Antibody Fv variants against a DUF2188 domain-containing protein

This site asked a binder to cover hydrophobic side chains on helices while also accommodating the acidic and basic residues around them and the exposed backbone of a nearby turn. The target was a DUF2188 domain-containing protein from Thermomonosporaceae, and the binder was an antibody Fv. All structures were computed, and each mutation's effect was inferred from those predictions rather than measured.

Target sequence: MALEITKTTMTATLNDKVIATGTRTPTGWHVTTWPTPLDRNAAITALSLAERIITHGEDDPCVIEWRRELAHG

Starting design: VH: EVQLVQSGAEVKKPGSSVKVSCKASGGFFLIYAMSWVRQAPGQGLEWMGGIIPIYGLANYAQKFQGRVTITADESTSTAYMELSSLRSEDTAVYYCAREGAKRPWFDSWGQGTLVTVSS VL: NFMLTQPHSVSESPGKTVTISCTRSSGSISSYNAYWYQQRPGSAPTTVIYRGNQRPSGVPDRFSGSIDSSSNSASLTISGLKTEDEADYYCQSYDIYEYGIVFGGGTKLTVL

Backbone model:
């Protein structure tokens, strides 16, 4: 996955396709694949999660752990 | 659950570089950021920077930008911190610490590596 | 950019209660939370409070954390003080937009 981060945007690209983006808002980062505003590190985790689901599936241990961290951490 | 084991103490001359290692075991390496925090004698904790191993994405505190390089080796589950152009004020204990995947707080700390810079 | 301010030192007698404050200079501490680390002499830090008021497994329940929005501060409270609690305590926080971790200056707790 290629991850491009600027002061106001994040773009996750897999195989030359944008699979998820993050935008800076007044309440934090909005990531297209996550329903609530996120801190910067959580936004990067959400982008990583989006890619990992595509490449390894929902049962991947890292997917399970990241989803748990985002929901509860 | 995760254990972080750092390389041994080093004595260095001013102007040289040091590279400290931090090997992770018993947990997920790729999905958690690894930070480096130093502590000069009698002083407080100072964050230097960190890396997200899955991307090789490193971020540095402004104070250390240009002198510090943080890397990770996925095959050995090991993170590294290299500090160049050493000065006597770089004498400190250097800790690695694992950050949470959602929030940047430290859930595990390495034992520390004393780096002494003296002529 | 923000700072976290802690008292330089606090002291109290065994069995008593002590509170260590941590005041954030800008940005709401209740939005970012606070994290607390204990460092005994010669040892690496260990986490005693995360997310403002949570204890990791193995941390005694006499350690508690709180957030006060009106003063923009976090507090670490240690009740039933024991001599083994004598240590340096650091608060820590961060910024939601830019990657950066900030520690308070640390507080030396003496148990007399």

Numbering is sequential along each chain and follows no antibody scheme. Binder residues are marked heavy or light, and all others belong to the target.

At the start, heavy CDR-H1 lay against the target helix bearing C62, E65 and W66, CDR-H2 met I44 and S48, and CDR-H3 reached from N41 to the target's C-terminus. Light CDR-L3 covered D39, R40 and the turn between R24 and W29.

Trial 1 combined heavy I31L with light Y97Q, and predicted affinity was lower than for the starting design. Heavy I31 had rested against C62, E65 and W66, with a hydrogen bond from its backbone to W66. Light Y97 had lain on R24 and G28 and hydrogen-bonded to the backbone of T25, P26 and G28. The variant could not be placed reliably on the target, and neither mutation could be blamed alone.

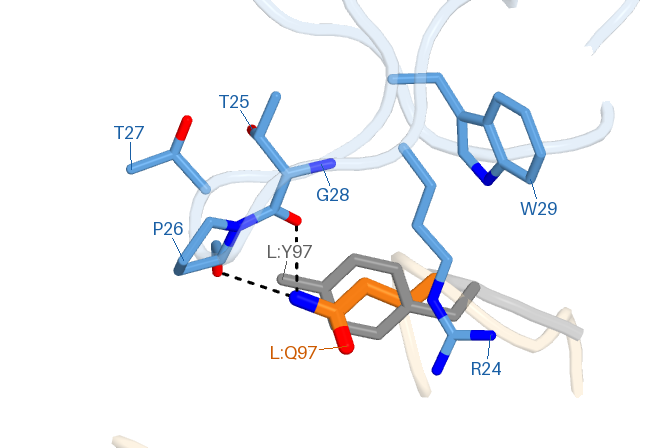
Light Y97Q is shown beside target R24 to W29, with the old side chain gray, the new one orange and the target residues blue. Here and below, any dashes link polar atoms that lie close in one sampled model; the discussion ignores those that don't recur across predictions.

In trial 2, heavy F28K and heavy L57M were together predicted to be harmful. The heavy F28 ring had covered P61, C62 and E65, while heavy L57 had only grazed L3, I5 and I44. A charged lysine may be a poor substitute for a ring against proline and cysteine, but the variant's position was uncertain and the two effects were not separated.

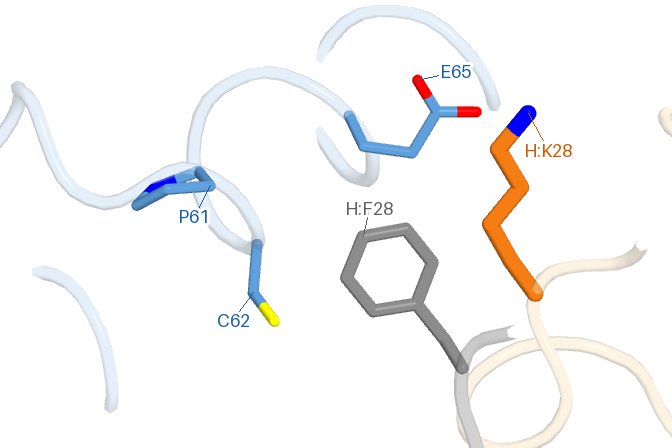
Heavy F28K is shown with target P61, C62 and E65.

Trial 3 paired heavy A101H with light Y94E, a combination expected to hurt. Heavy A101 had sat against E69, its backbone hydrogen-bonded to T45, and light Y94 had both touched and hydrogen-bonded to D39. No dependable model of the new complex emerged. Crowding by histidine and repulsion between glutamate and D39 were both plausible causes.

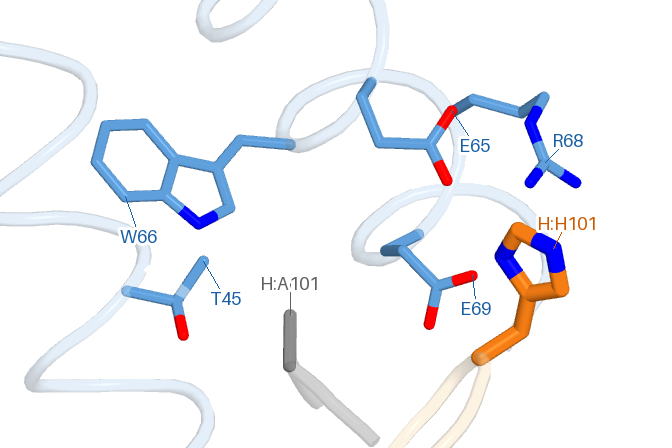
Heavy A101H is overlaid on the earlier design's pose, near target T45, E65, W66, R68 and E69.

Heavy K102A, in trial 4, was predicted to be harmless, though no improvement. The lysine had contacted A42, E69, L70 and G73, with hydrogen bonds to the backbones of A42 and L70. Alanine kept only the packing against L70 and G73. Heavy I31 also lost its bond to W66 and light R51 its contact with G73, but new contacts from heavy Y55 to I44 and heavy R103 to G73 may have compensated.

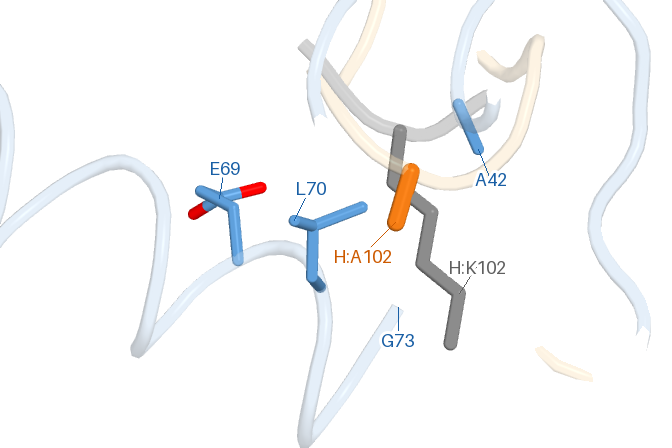
Heavy K102A is shown among target A42, E69, L70 and G73.

Trial 5 removed that side chain entirely with heavy K102G, and predicted affinity was about unchanged. Glycine retained the main-chain hydrogen bond with A42 and gave up the lysine's other contacts. Together with the alanine result, this suggested that the long side chain contributed little net benefit despite how much it touched.

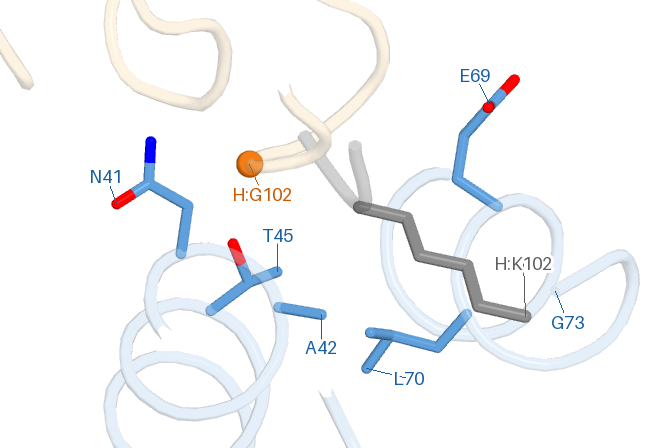
Heavy K102G is shown with target N41, A42, T45, E69, L70 and G73.

Trial 6 introduced heavy F28P and light Y97M, which together lowered predicted affinity. Aromatic rings were removed from both the P61 patch and the T25 turn, and the model found no convincing arrangement for the complex. Methionine lacks tyrosine's hydrogen-bonding hydroxyl, and proline constrains a loop's backbone, so either could have been responsible.

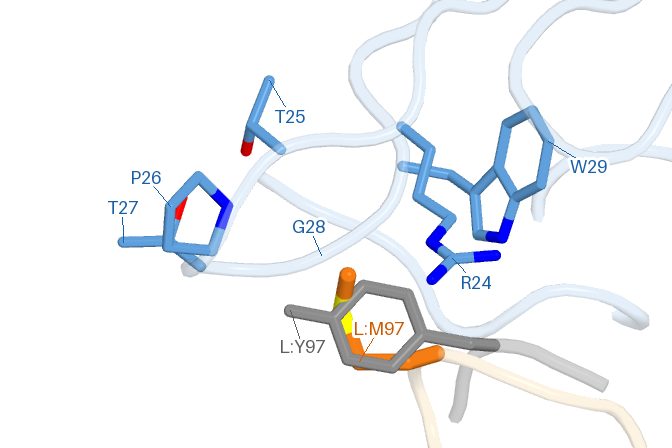
Light Y97M is shown beside the target segment from R24 to W29.

In trial 7, heavy P104S was expected neither to help nor to hurt. The proline had been marginally in contact with N41, and serine was similarly marginal at D39. Hydrogen bonds from heavy K102 to L70 and from light R51 to H72 disappeared without evident cost. The starting design remained the running best.

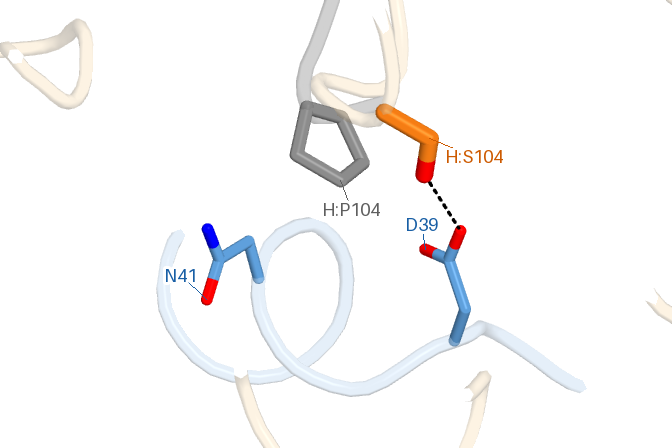
Heavy P104S is shown near target D39 and N41.

Trial 8 combined heavy F28I with heavy R103D and was predicted to be helpful, so both entered the running best. Heavy I28 touched E65 but no longer P61 or C62. Heavy R103 had formed a salt bridge with D39, whereas the aspartate had no consistent partner. Elsewhere, heavy Y55 gained contact with I44, and heavy K102 lost its packing on A42 and its bond to L70. These changes, mostly losses, did not explain the gain.

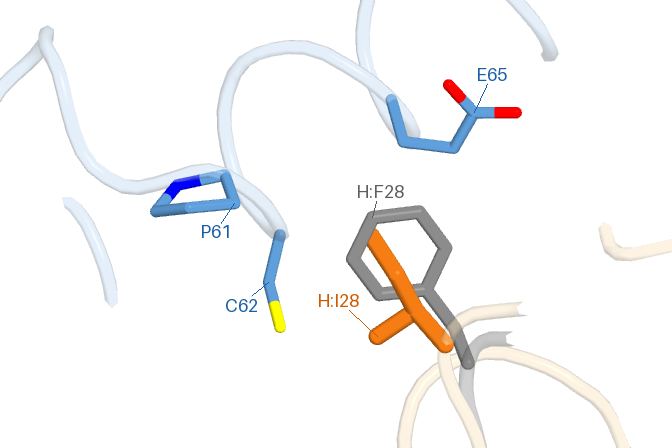
Heavy F28I is shown against target P61, C62 and E65.

Heavy I31R, in trial 9, was expected to hurt. Isoleucine had fitted against C62, E65 and W66, but arginine kept only the packing on W66 and lost the backbone hydrogen bond. It formed no salt bridge with the nearby E65. A compact hydrophobic side chain appeared to suit this helix face better than a long, charged one.

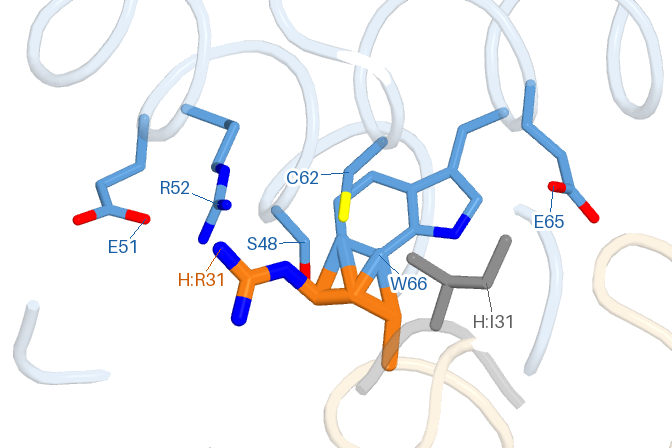
Heavy I31R is shown with target S48, E51, R52, C62, E65 and W66.

Trial 10 tested light R51N in CDR-L2, and predicted affinity fell. In the running best the arginine only brushed H72, and asparagine did no more at G73. However, heavy D103 now sat close to the like-charged D39. The arginine may have helped indirectly, by positioning that aspartate or offsetting its charge.

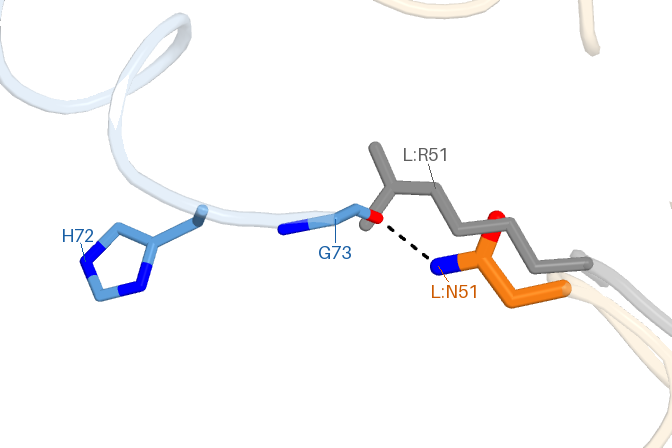
Light R51N is shown near target H72 and G73.

In trial 11, light G100F was predicted to be helpful and was carried forward. Neither glycine nor phenylalanine made lasting contact with the target, and heavy I52 lost its contact with I44, so the interface offered no direct explanation. The larger residue may have steadied CDR-L3 from within the antibody.

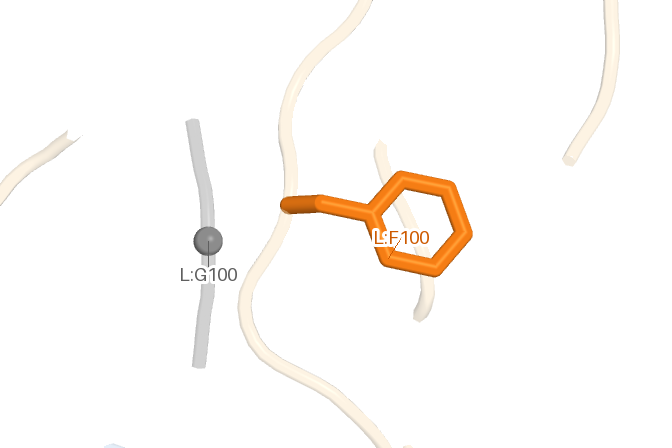
Light G100F is shown with no target residue close enough to be drawn.

Trial 12 reversed a charge with light E98R, and predicted affinity was far lower. The glutamate had formed a salt bridge with R24 on a target strand. Arginine would remove that attraction and set two positive charges side by side. This was a likely cause, although the variant's binding geometry was too uncertain to confirm it.

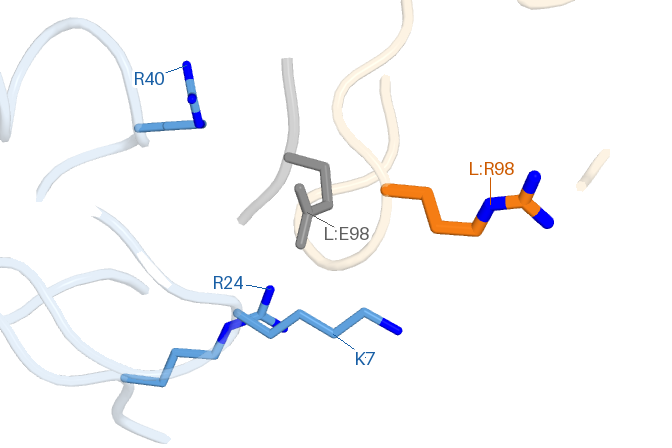
Light E98R is overlaid on the earlier design's pose, near target K7, R24 and R40.

Heavy D103A, in trial 13, was predicted to be very harmful. Aspartate had only skimmed D39 and G73, and alanine stayed at the fringe of D39. The variant even gained contacts from heavy I52 and heavy L57 to I44, and a hydrogen bond from heavy N59 to R40. The contacts did not account for so large a loss, which might instead have reflected the shape or charge balance of CDR-H3.

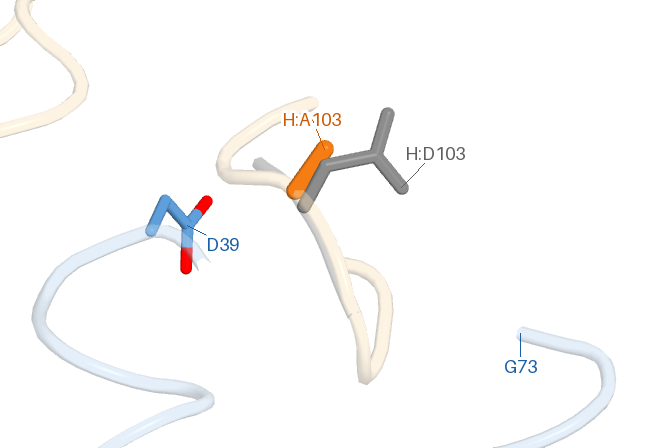
Heavy D103A is shown with target D39 and G73.

Trial 14 restored the starting residue with heavy I28F, which was expected to help and joined the running best. Both side chains lay against E65, but with the ring present, heavy Y32 also hydrogen-bonded to that glutamate. This suggested that heavy R103D had supplied the gain in trial 8, although the background now also included light F100.

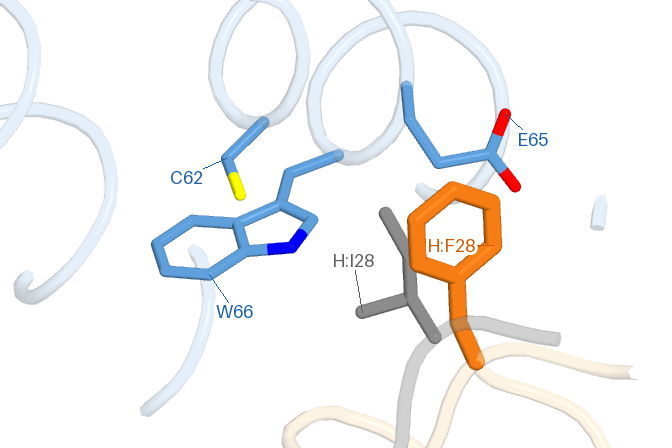
Heavy I28F is shown beside target C62, E65 and W66.

With heavy I52V in trial 15, predicted affinity was higher, and the mutation was kept. Isoleucine had been in contact with N41, while the shorter valine met both N41 and I44. Heavy F28 regained P61 and C62, and heavy L30 reached C62. In exchange, heavy I31 and heavy Y32 lost interactions with E69, and heavy I54 left W66. Removing a little bulk may have let the heavy loops settle more favorably on the helices.

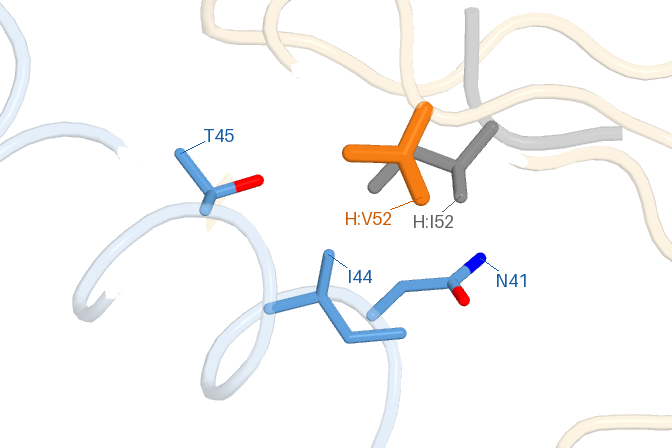
Heavy I52V is shown with target N41, I44 and T45.

Trial 16 made the mutation heavy A101F, which was predicted to be harmful. Alanine had touched only E69, and the ring added W34 and W66. Other contacts shifted in both directions, with heavy I31 leaving T45 and the hydrogen bonds from heavy Y55 to L3 and heavy K102 to L70 breaking. The ring may have displaced its neighbors, a reading also compatible with the histidine in trial 3.

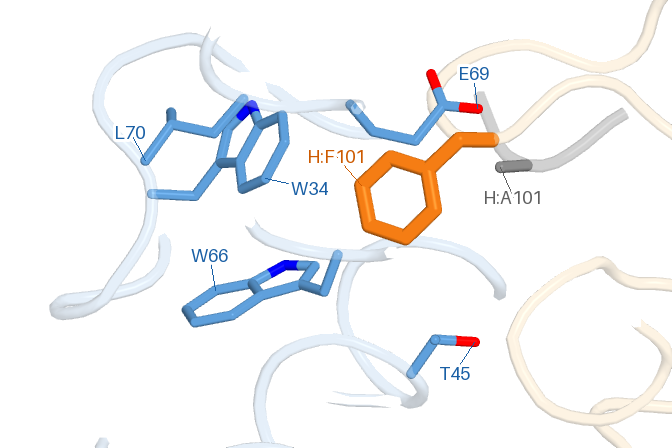
Heavy A101F is shown among target W34, T45, W66, E69 and L70.

In trial 17, heavy Y55A was expected to help, and the variant became the running best. Tyrosine had pressed against M1, L3 and I44 and hydrogen-bonded to the L3 backbone, whereas alanine scarcely reached L3, I44 and S48. Lost contacts could not themselves explain an improvement, but the ring may have been costly to accommodate beside the target's N-terminus.

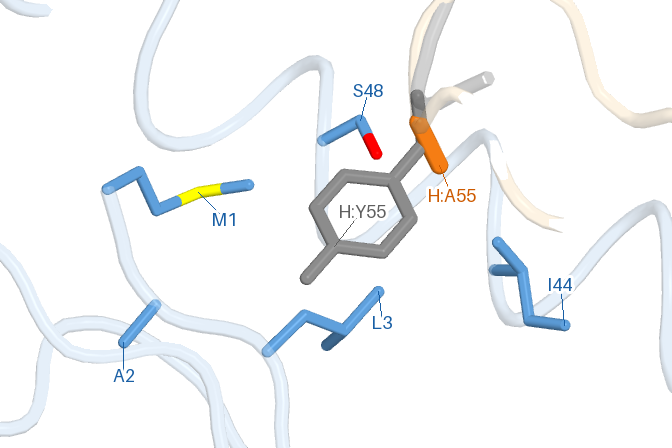
Heavy Y55A is shown with target M1, A2, L3, I44 and S48.

The best design overall came from trial 17 and carried heavy I52V, heavy Y55A, heavy R103D and light G100F. Its predicted affinity was far higher than that of the start, and its interface was modelled with confidence.

Final design: VH: EVQLVQSGAEVKKPGSSVKVSCKASGGFFLIYAMSWVRQAPGQGLEWMGGIVPIAGLANYAQKFQGRVTITADESTSTAYMELSSLRSEDTAVYYCAREGAKDPWFDSWGQGTLVTVSS VL: NFMLTQPHSVSESPGKTVTISCTRSSGSISSYNAYWYQQRPGSAPTTVIYRGNQRPSGVPDRFSGSIDSSSNSASLTISGLKTEDEADYYCQSYDIYEYFIVFGGGTKLTVL

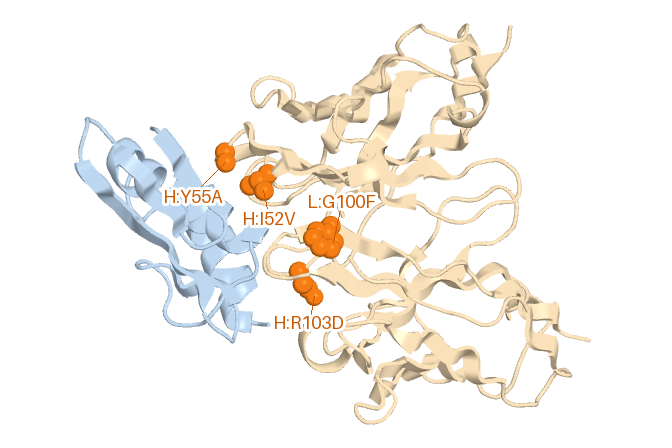
The whole final complex is shown with the target pale blue, the binder pale orange and the side chains that differ from the start as orange spheres.

On the target's helices, the predictions favored an aromatic ring at heavy 28 over P61, C62 and E65, and compact, branched hydrophobic residues at heavy 31 and heavy 52. In the final model, heavy I54 also covered T45, S48 and L49, heavy Y32 hydrogen-bonded to E65, and heavy E74 paired with R52, though none of these was varied. On the light chain, the predictions favored an acid at light 98 opposite R24. Tyrosines at light 94 and light 97 supplied hydrogen bonds to D39 and the turn backbone, but were tested only in paired mutations.

The predictions also favored alanine over an aromatic ring at heavy 55 and heavy 101, along with aspartate at heavy 103 and phenylalanine at light 100, both apparently acting indirectly. Heavy 102 and heavy 104 tolerated the small residues tried. The changes most strongly disfavored were a positive charge at light 98 and alanine at heavy 103, and the predictions also argued against arginine at heavy 31 and asparagine at light 51. Adding bulk simply to gain contacts was not a dependable route to higher predicted affinity.